Interviewer: The target is a nucleotidyltransferase from Flavobacteriaceae.

Target sequence: MENQDIRWKQRFEHYSNALKLLNIAVSIGYEKMDDLQKEGFVQRFEFTHELSWKLMKDYLNYQGNFEINGSRDAIREAFKVGLIQDGEVWMEMIKSRNLSSHTYDEATLRQILESVSQKYIKEFNLFFTKMTSLR

Starting nanobody, numbered sequentially: QVQLQESGGGLVQPGGSLRLSCAASGDTSSIIAWGWYRQSPGKQRELVATIDQYGIKYHVYSVKGRFTISRENAKNAWYLQMNSLKPEDTGVYYCHAALTGFRDSWGQGTQVTVSS

Structure prediction before any mutation:
Amino acid sequence: MENQDIRWKQRFEHYSNALKLLNIAVSIGYEKMDDLQKEGFVQRFEFTHELSWKLMKDYLNYQGNFEINGSRDAIREAFKVGLIQDGEVWMEMIKSRNLSSHTYDEATLRQILESVSQKYIKEFNLFFTKMTSLR
Amino acid sequence: QVQLQESGGGLVQPGGSLRLSCAASGDTSSIIAWGWYRQSPGKQRELVATIDQYGIKYHVYSVKGRFTISRENAKNAWYLQMNSLKPEDTGVYYCHAALTGFRDSWGQGTQVTVSS
Repeated sequence: MENQDIRWKQRFEHYSNALKLLNIAVSIGYEKMDDLQKEGFVQRFEFTHELSWKLMKDYLNYQGNFEINGSRDAIREAFKVGLIQDGEVWMEMIKSRNLSSHTYDEATLRQILESVSQKYIKEFNLFFTKMTSLR
Repeated sequence: QVQLQESGGGLVQPGGSLRLSCAASGDTSSIIAWGWYRQSPGKQRELVATIDQYGIKYHVYSVKGRFTISRENAKNAWYLQMNSLKPEDTGVYYCHAALTGFRDSWGQGTQVTVSS
């Protein structure tokens, strides 16, 4: 086994833990949360998204692709090789991630958490299943 | 593997208090969230309260202000302090641990009955 095989598998474990916590937040539902809990929910999304594209990068490096320069590249290449199925939703996540870093607007934050709950969590879980099959 | 054991359930009158305890053994360093769920007869198991490794807590709305989750790292234990108990709080209470590796561990359950 190569050192690159160890790297993506370690990243996968961190992704798995973050996703587990994000699934719990989704199951509670943001409508039942106070402002502090909603901030924690957003942070779980942000962390899960960061780990997801870094996992894509680490796996693609293991496969011999060393030209991944950021989240957009990682997602584009992951779609091309079949690690993810809905490239448009994954690109939408990039926008939501950027908004979450700069928003002070409650309505925008609620829209992000709704998108996480209705769309993004499904893609994260599908990606988890795909990477489990490759381990 | 992580094994969980609840204690502290019982019969109490409305308005009373109980404290549930969960003791964990085995690979307790793998726990990333600590929780309590309950199941009333004929209903699905529902989350009551949870705390994660970052200290973020949640209590379901119907128990907010009455129930408090707390955690004791040194003893590998967590608790649910239940005050101002109501008949609708009756059910089997399970402690729960979310684990690394996308795993869960559950206790066997402890009965809480709130009745006059």

Designer: Every structure and every change in binding here is a computed prediction, not a measurement.

Interviewer: The first step changes the binder's Y to H at position 58 in CDR2 and F to L at position 102 in CDR3. Y58 rests against the target's I28 and Q37, and F102 against its S16, L19, K20 and F128. What is the consequence for binding?

Designer: Predicted binding is enhanced, and this becomes the parent. H58 adds the target's M33 and a hydrogen bond to the Q37 backbone, while L102 keeps K20 and F128. The binder's H59 also gains a backbone hydrogen bond to Q37. This step alone cannot divide the credit between the mutations.

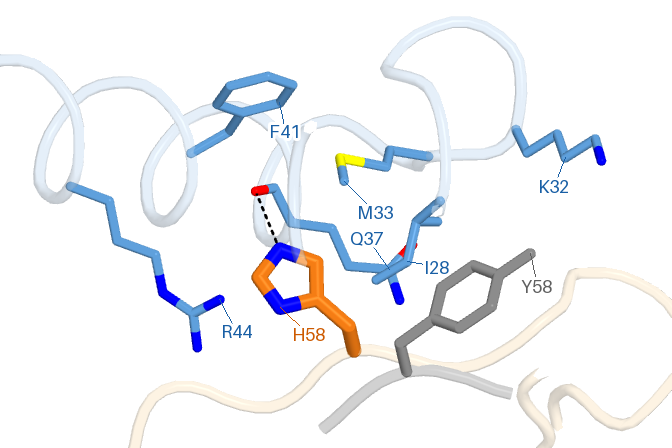
Y to H at position 58 near the target's I28, M33 and Q37, with the old side chain gray, the new one orange and target residues blue. Each close-up shows one of several predicted models, with close polar atoms joined by dashes; the text counts only contacts that most of the models share.

Interviewer: Next, L goes back to F at position 102, where leucine contacts the target's K20 and F128. Does that weaken or strengthen the grip?

Designer: It greatly weakens the predicted grip, leaving no reliable docking, so the parent stays. Alongside H58, leucine is clearly preferred. It may fit more easily than a rigid ring, though the starting design accommodates phenylalanine.

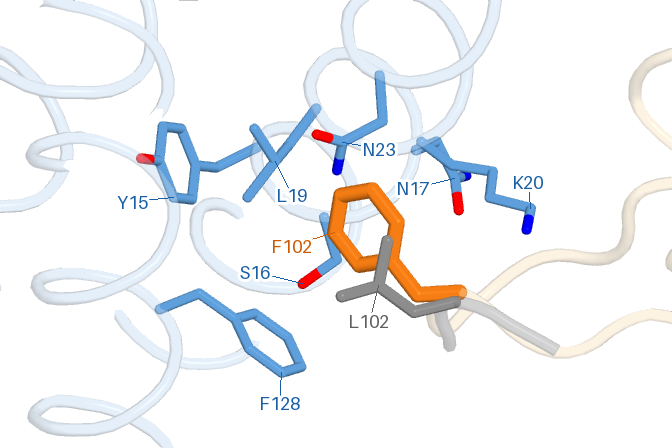
L to F at position 102, overlaid on the parent's pose near the target's K20 and F128.

Interviewer: D52 in CDR2 touches the target's L21 and forms a salt bridge with its R44. Does D to S at position 52 reduce the hold?

Designer: Yes, the modelled hold is much reduced, with no dependable pose. Serine is uncharged, so losing the salt bridge is the likely cause. We keep aspartate.

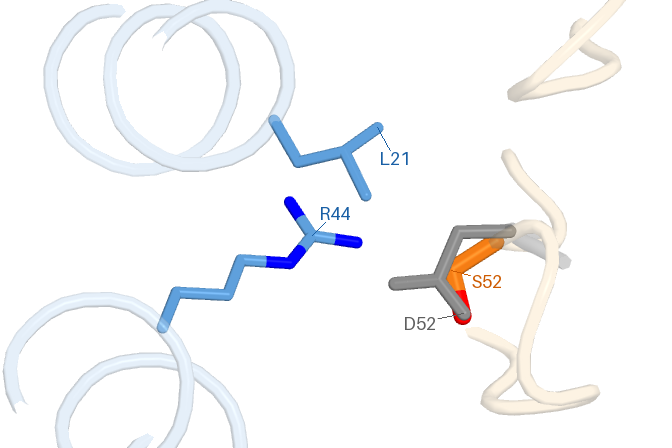
D to S at position 52, overlaid on the parent's pose beside the target's L21 and R44.

Interviewer: H59 in CDR2 hydrogen-bonds to the target's Q37 through both backbone and side chain. Does H to L at position 59 lose affinity?

Designer: No, predicted affinity is about the same, and the parent is unchanged. Leucine keeps the backbone bond, which suggests the side-chain bond adds little.

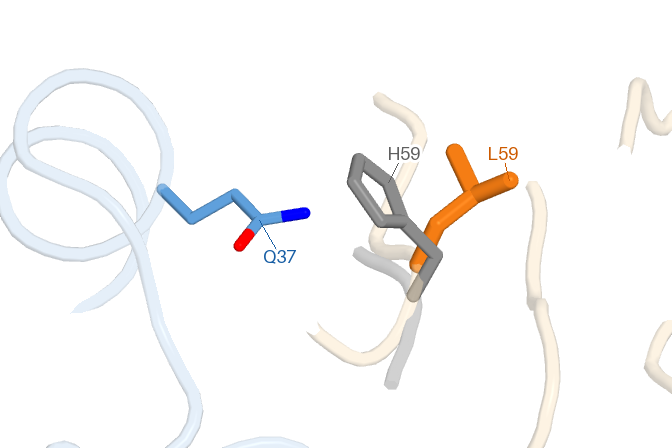
H to L at position 59 beside the target's Q37.

Interviewer: I56 in CDR2 lies against the target's G40. Summarise the effect of I to R at position 56.

Designer: Predicted binding drops sharply and the complex becomes uncertain, so isoleucine stays. The target's R44 is close by and may repel another positive charge.

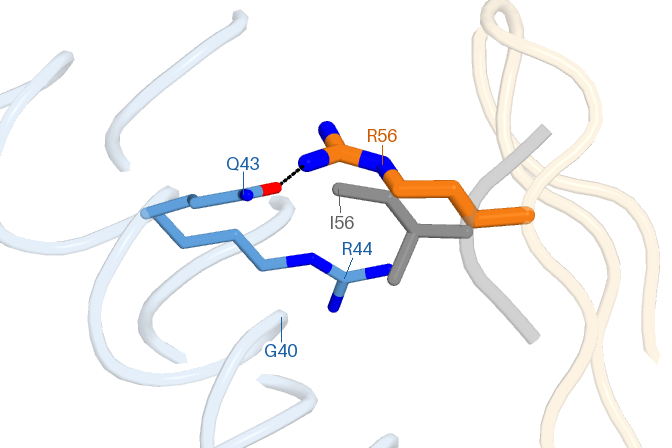
I to R at position 56 near the target's G40, Q43 and R44.

Interviewer: L99 in CDR3 only grazes the target's K20. Does L to V at position 99 strengthen or weaken the grip?

Designer: It weakens the computed grip severely, with no trustworthy placement, and is dropped. So faint a contact doesn't explain that. Perhaps valine, which branches nearer the backbone, alters the loop's shape.

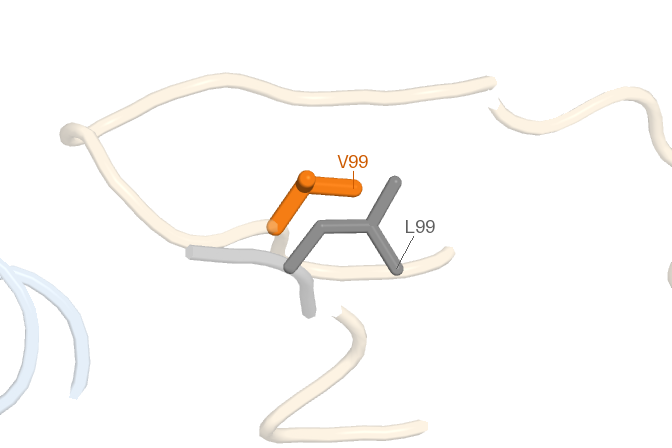
L to V at position 99, with no target residue near enough to show.

Interviewer: Back to L102, against the target's K20 and F128. Does L to D at position 102 loosen the hold?

Designer: Yes, the predicted hold is reduced, so leucine remains. Aspartate forms a salt bridge with K20 but gives up the nonpolar packing. That packing, against the F128 ring and the lysine's carbon chain, seems worth more than the charge pair.

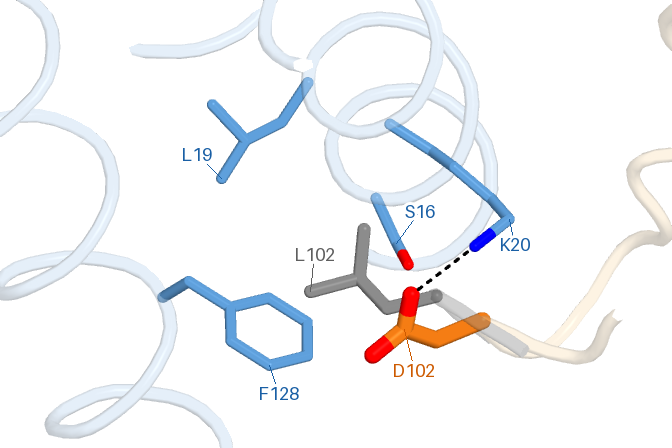
L to D at position 102 among the target's S16, L19, K20 and F128.

Interviewer: Now A to I at position 33 in CDR1, together with D to G at position 52. A33 brushes the target's L21, and D52 contacts L21 and pairs with R44. Is affinity lost?

Designer: Yes, predicted affinity falls steeply, no convincing complex emerges, and neither mutation is kept. Losing the salt bridge could be enough, as with serine, so isoleucine's own effect is unknown.

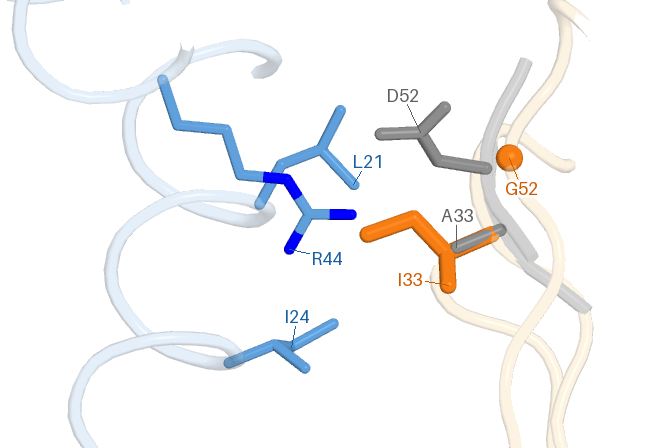
A to I at position 33 and D to G at position 52, overlaid on the parent's pose near the target's L21, I24 and R44.

Interviewer: Take I to V at position 32 in CDR1 with L to V at position 102. I32 sits against the target's N17, K20 and L21, and L102 against K20 and F128. What happens to binding?

Designer: It is predicted to be far weaker, without a credible pose, and the parent stands. Both side chains shrink and may no longer fill the space around K20, but I can't say which matters more.

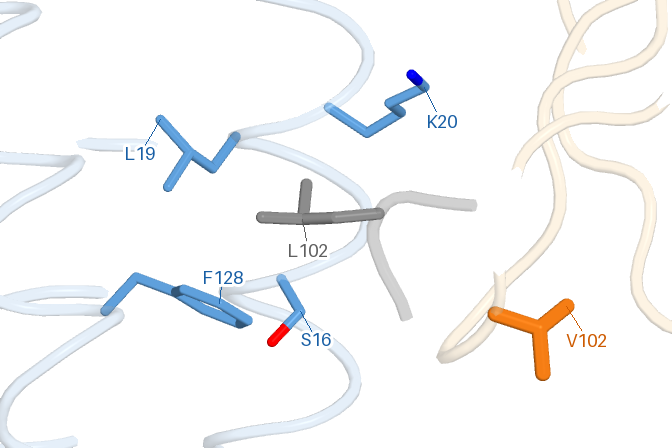
L to V at position 102, overlaid on the parent's pose near the target's K20 and F128.

Interviewer: What about D to R at position 52, replacing the residue that touches the target's L21 and pairs with R44? A weaker grip or a stronger one?

Designer: Far weaker in the prediction, and the docking is unreliable. Arginine would face R44 with a like charge. Each replacement here removes the negative charge, which is probably what matters, so D52 stays.

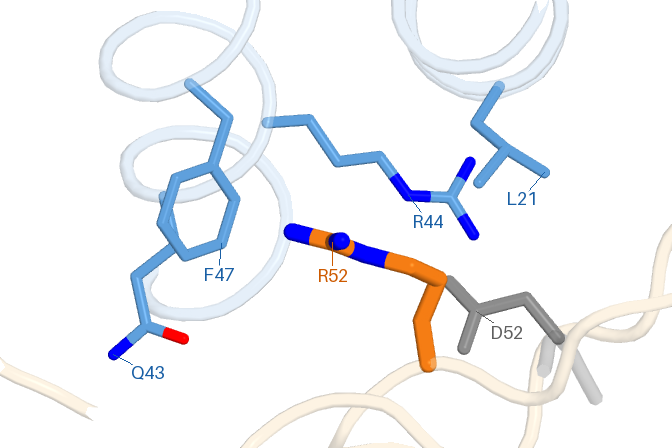
D to R at position 52 near the target's L21, R44 and F47.

Interviewer: Then comes I to W at position 56, where isoleucine meets the target's G40. Does that reduce the hold?

Designer: No, the modelled hold becomes firmer, and this is the new parent. Tryptophan spreads across the target's I28, M33, Q37 and R44 and hydrogen-bonds to the Q37 backbone. Its broad, uncharged ring seems to suit that surface. Since bulk is tolerated, arginine's trouble was more likely charge than size.

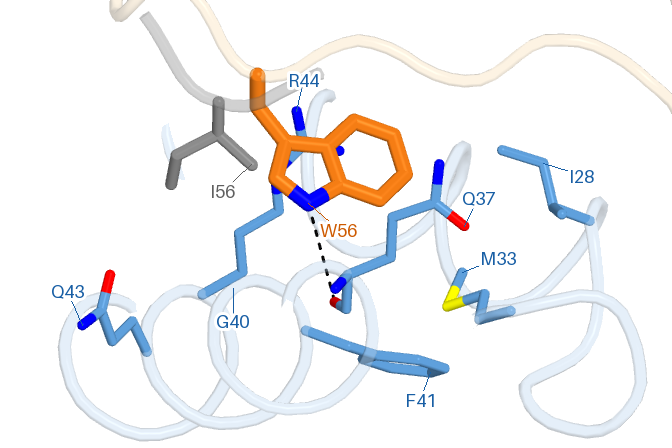
I to W at position 56 among the target's I28, M33, Q37, G40 and R44.

Interviewer: R103 in CDR3 makes only marginal contact with the target's K20. Does R to Q at position 103 cost affinity?

Designer: No, computed affinity is essentially preserved, and we stay with the parent. Glutamine is just as peripheral to K20, so this side chain probably contributes little.

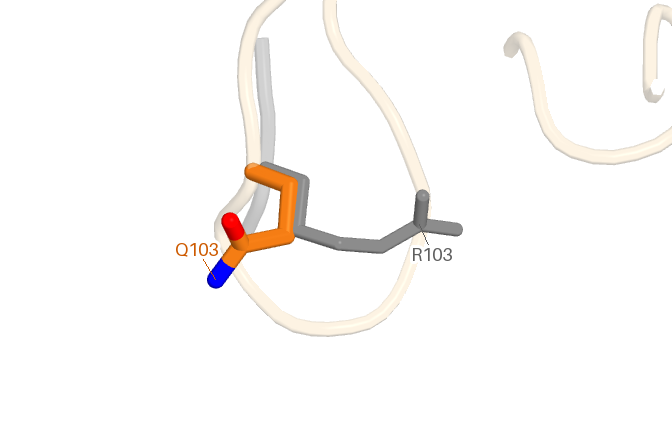
R to Q at position 103, with no target residue within drawing range.

Interviewer: In this parent, H58 contacts the target's I28 and K32 and hydrogen-bonds to Q37. Summarise what H to V at position 58 does.

Designer: It enhances predicted binding and becomes the parent. Valine packs against I28 and Q37 without the hydrogen bond. The binder's W56 gains the target's A25 and F41, and its V60 gains K32, although L102 loses a contact with L19. A compact nonpolar residue may let the neighbouring tryptophan settle in more closely.

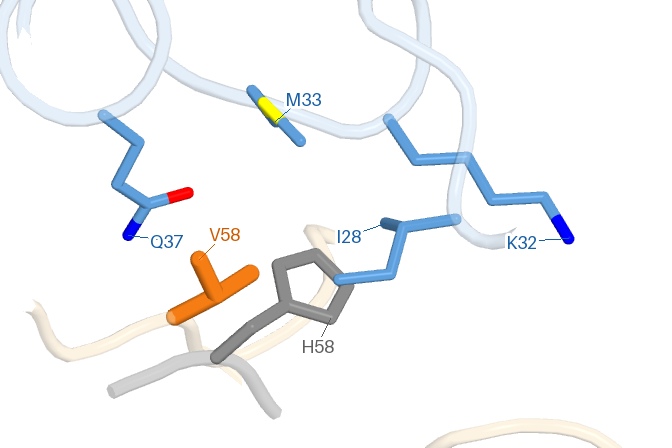
H to V at position 58 beside the target's I28, K32, M33 and Q37.

Interviewer: Consider I to T at position 32, at the contact with the target's N17, K20 and L21. Does the grip weaken or strengthen?

Designer: The predicted grip weakens greatly, with no well-defined pose, so I32 is retained. Threonine is smaller and polar, and probably covers L21 and the carbon chain of K20 poorly. A need for nonpolar bulk would also fit the earlier pair containing valine here.

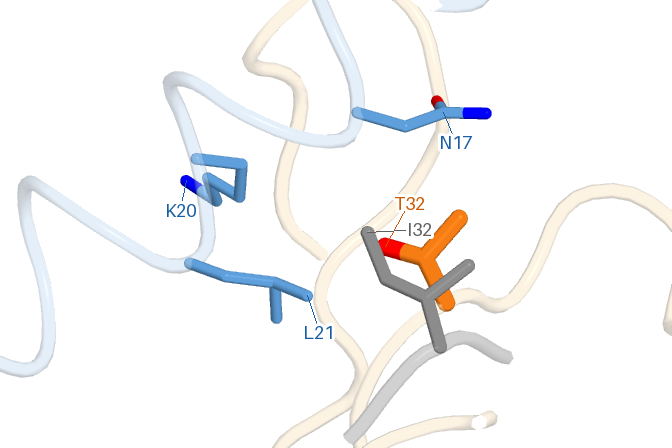
I to T at position 32 beside the target's N17, K20 and L21.

Interviewer: T50 in CDR2 just reaches the target's I28. Is the hold reduced by T to P at position 50?

Designer: Yes, the modelled hold is reduced, and threonine stays. Proline packs more fully against I28, but the binder's Y61 loses its contact with the target's D34. Proline restricts the backbone and lacks an amide hydrogen, so it may disturb the strand.

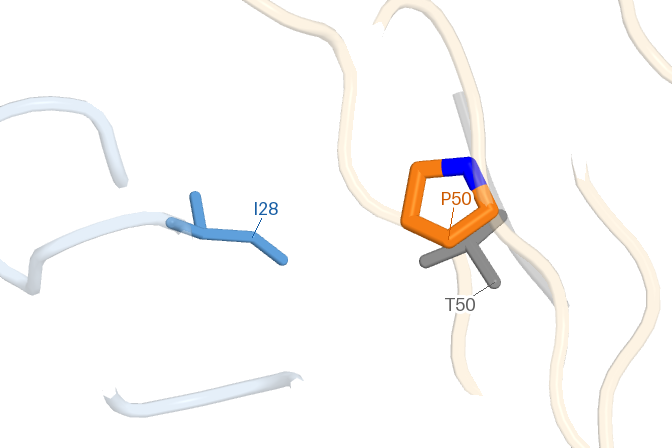
T to P at position 50 next to the target's I28.

Interviewer: G101 in CDR3 lightly touches the target's N17. Does G to R at position 101 lose affinity?

Designer: Yes, a great deal by prediction, and the binder has no reliable placement. Glycine remains. A long, positive side chain may crowd the target helix near K20, or the loop may need glycine's flexibility.

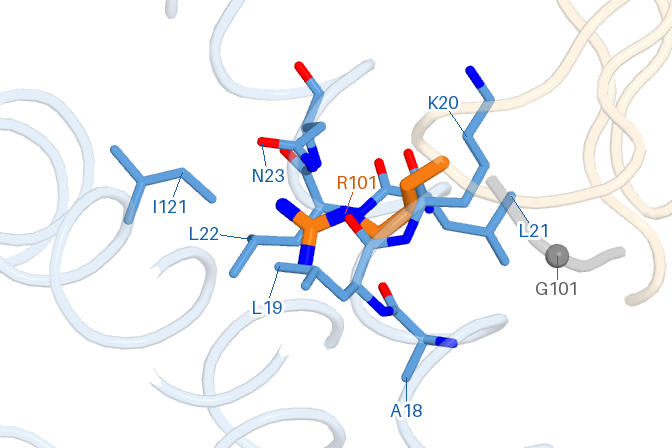
G to R at position 101, overlaid on the parent's pose near the target's L19, K20, L21 and N23.

Interviewer: Now H to T at position 59 with D to Y at position 104 in CDR3. In this parent H59 only skims the target's K32 and Q37, while D104 forms a salt bridge with its K20. What is the binding consequence?

Designer: Predicted binding is much reduced, and neither is kept. T59 stays marginal at Q37 and Y104 hardly reaches K20. The binder's L99 and R103 gain backbone hydrogen bonds to K20, which evidently don't compensate. I suspect the lost salt bridge, since position 59 tolerated leucine earlier, but the mutations aren't separated.

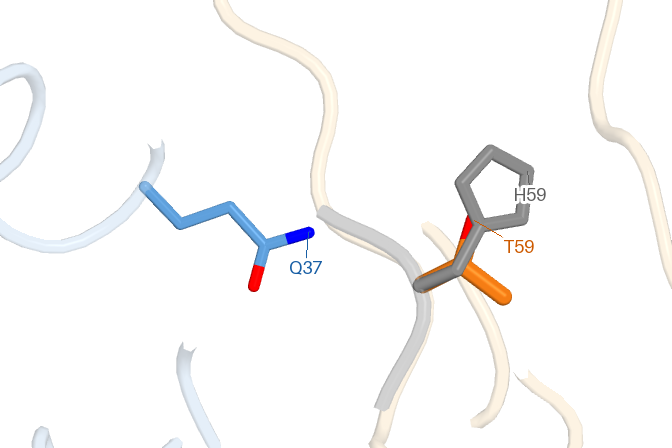
H to T at position 59 beside the target's Q37.

Interviewer: Which design is best overall?

Designer: The one carrying I to W at position 56, Y to V at position 58 and F to L at position 102. It is predicted to bind far better than the start, with a confidently modelled interface.

Its sequence is: QVQLQESGGGLVQPGGSLRLSCAASGDTSSIIAWGWYRQSPGKQRELVATIDQYGWKVHVYSVKGRFTISRENAKNAWYLQMNSLKPEDTGVYYCHAALTGLRDSWGQGTQVTVSS

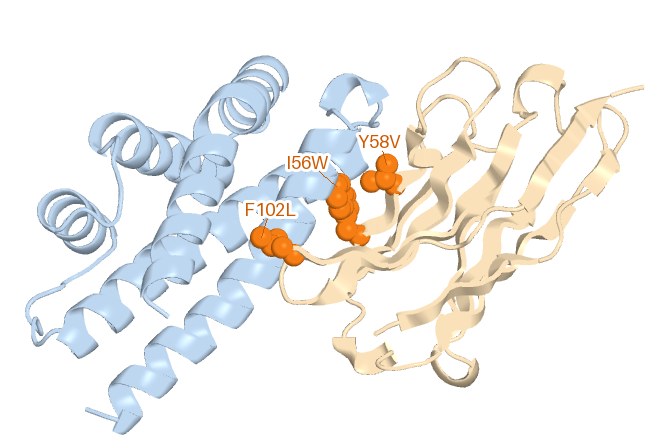
The final complex, with the target pale blue, the binder pale orange and side chains that differ from the start as orange spheres.

Interviewer: So what does this target want from a binder?

Designer: The predictions favor nonpolar packing combined with well-placed negative charges. In the binder's CDR2, they favor tryptophan at 56, spanning the target's A25, M33, Q37, G40, F41 and R44, and compact valine at 58 against I28 and Q37. Around the target's K20, they favor isoleucine at 32, which also covers L21, and leucine at 102, which reaches F128.

Aspartate at 52 should stay paired with the target's R44, and probably aspartate at 104 with K20. The binder's framework adds V60, Y61 and K64 around the target's K32 to D34, though those positions are untested.

The predictions argue against arginine at 52, 56 or 101, threonine at 32, proline at 50, and phenylalanine or aspartate at 102. Light contact doesn't make a position free to change: leucine at 59 and glutamine at 103 are tolerated, but L99 and G101 are best left alone.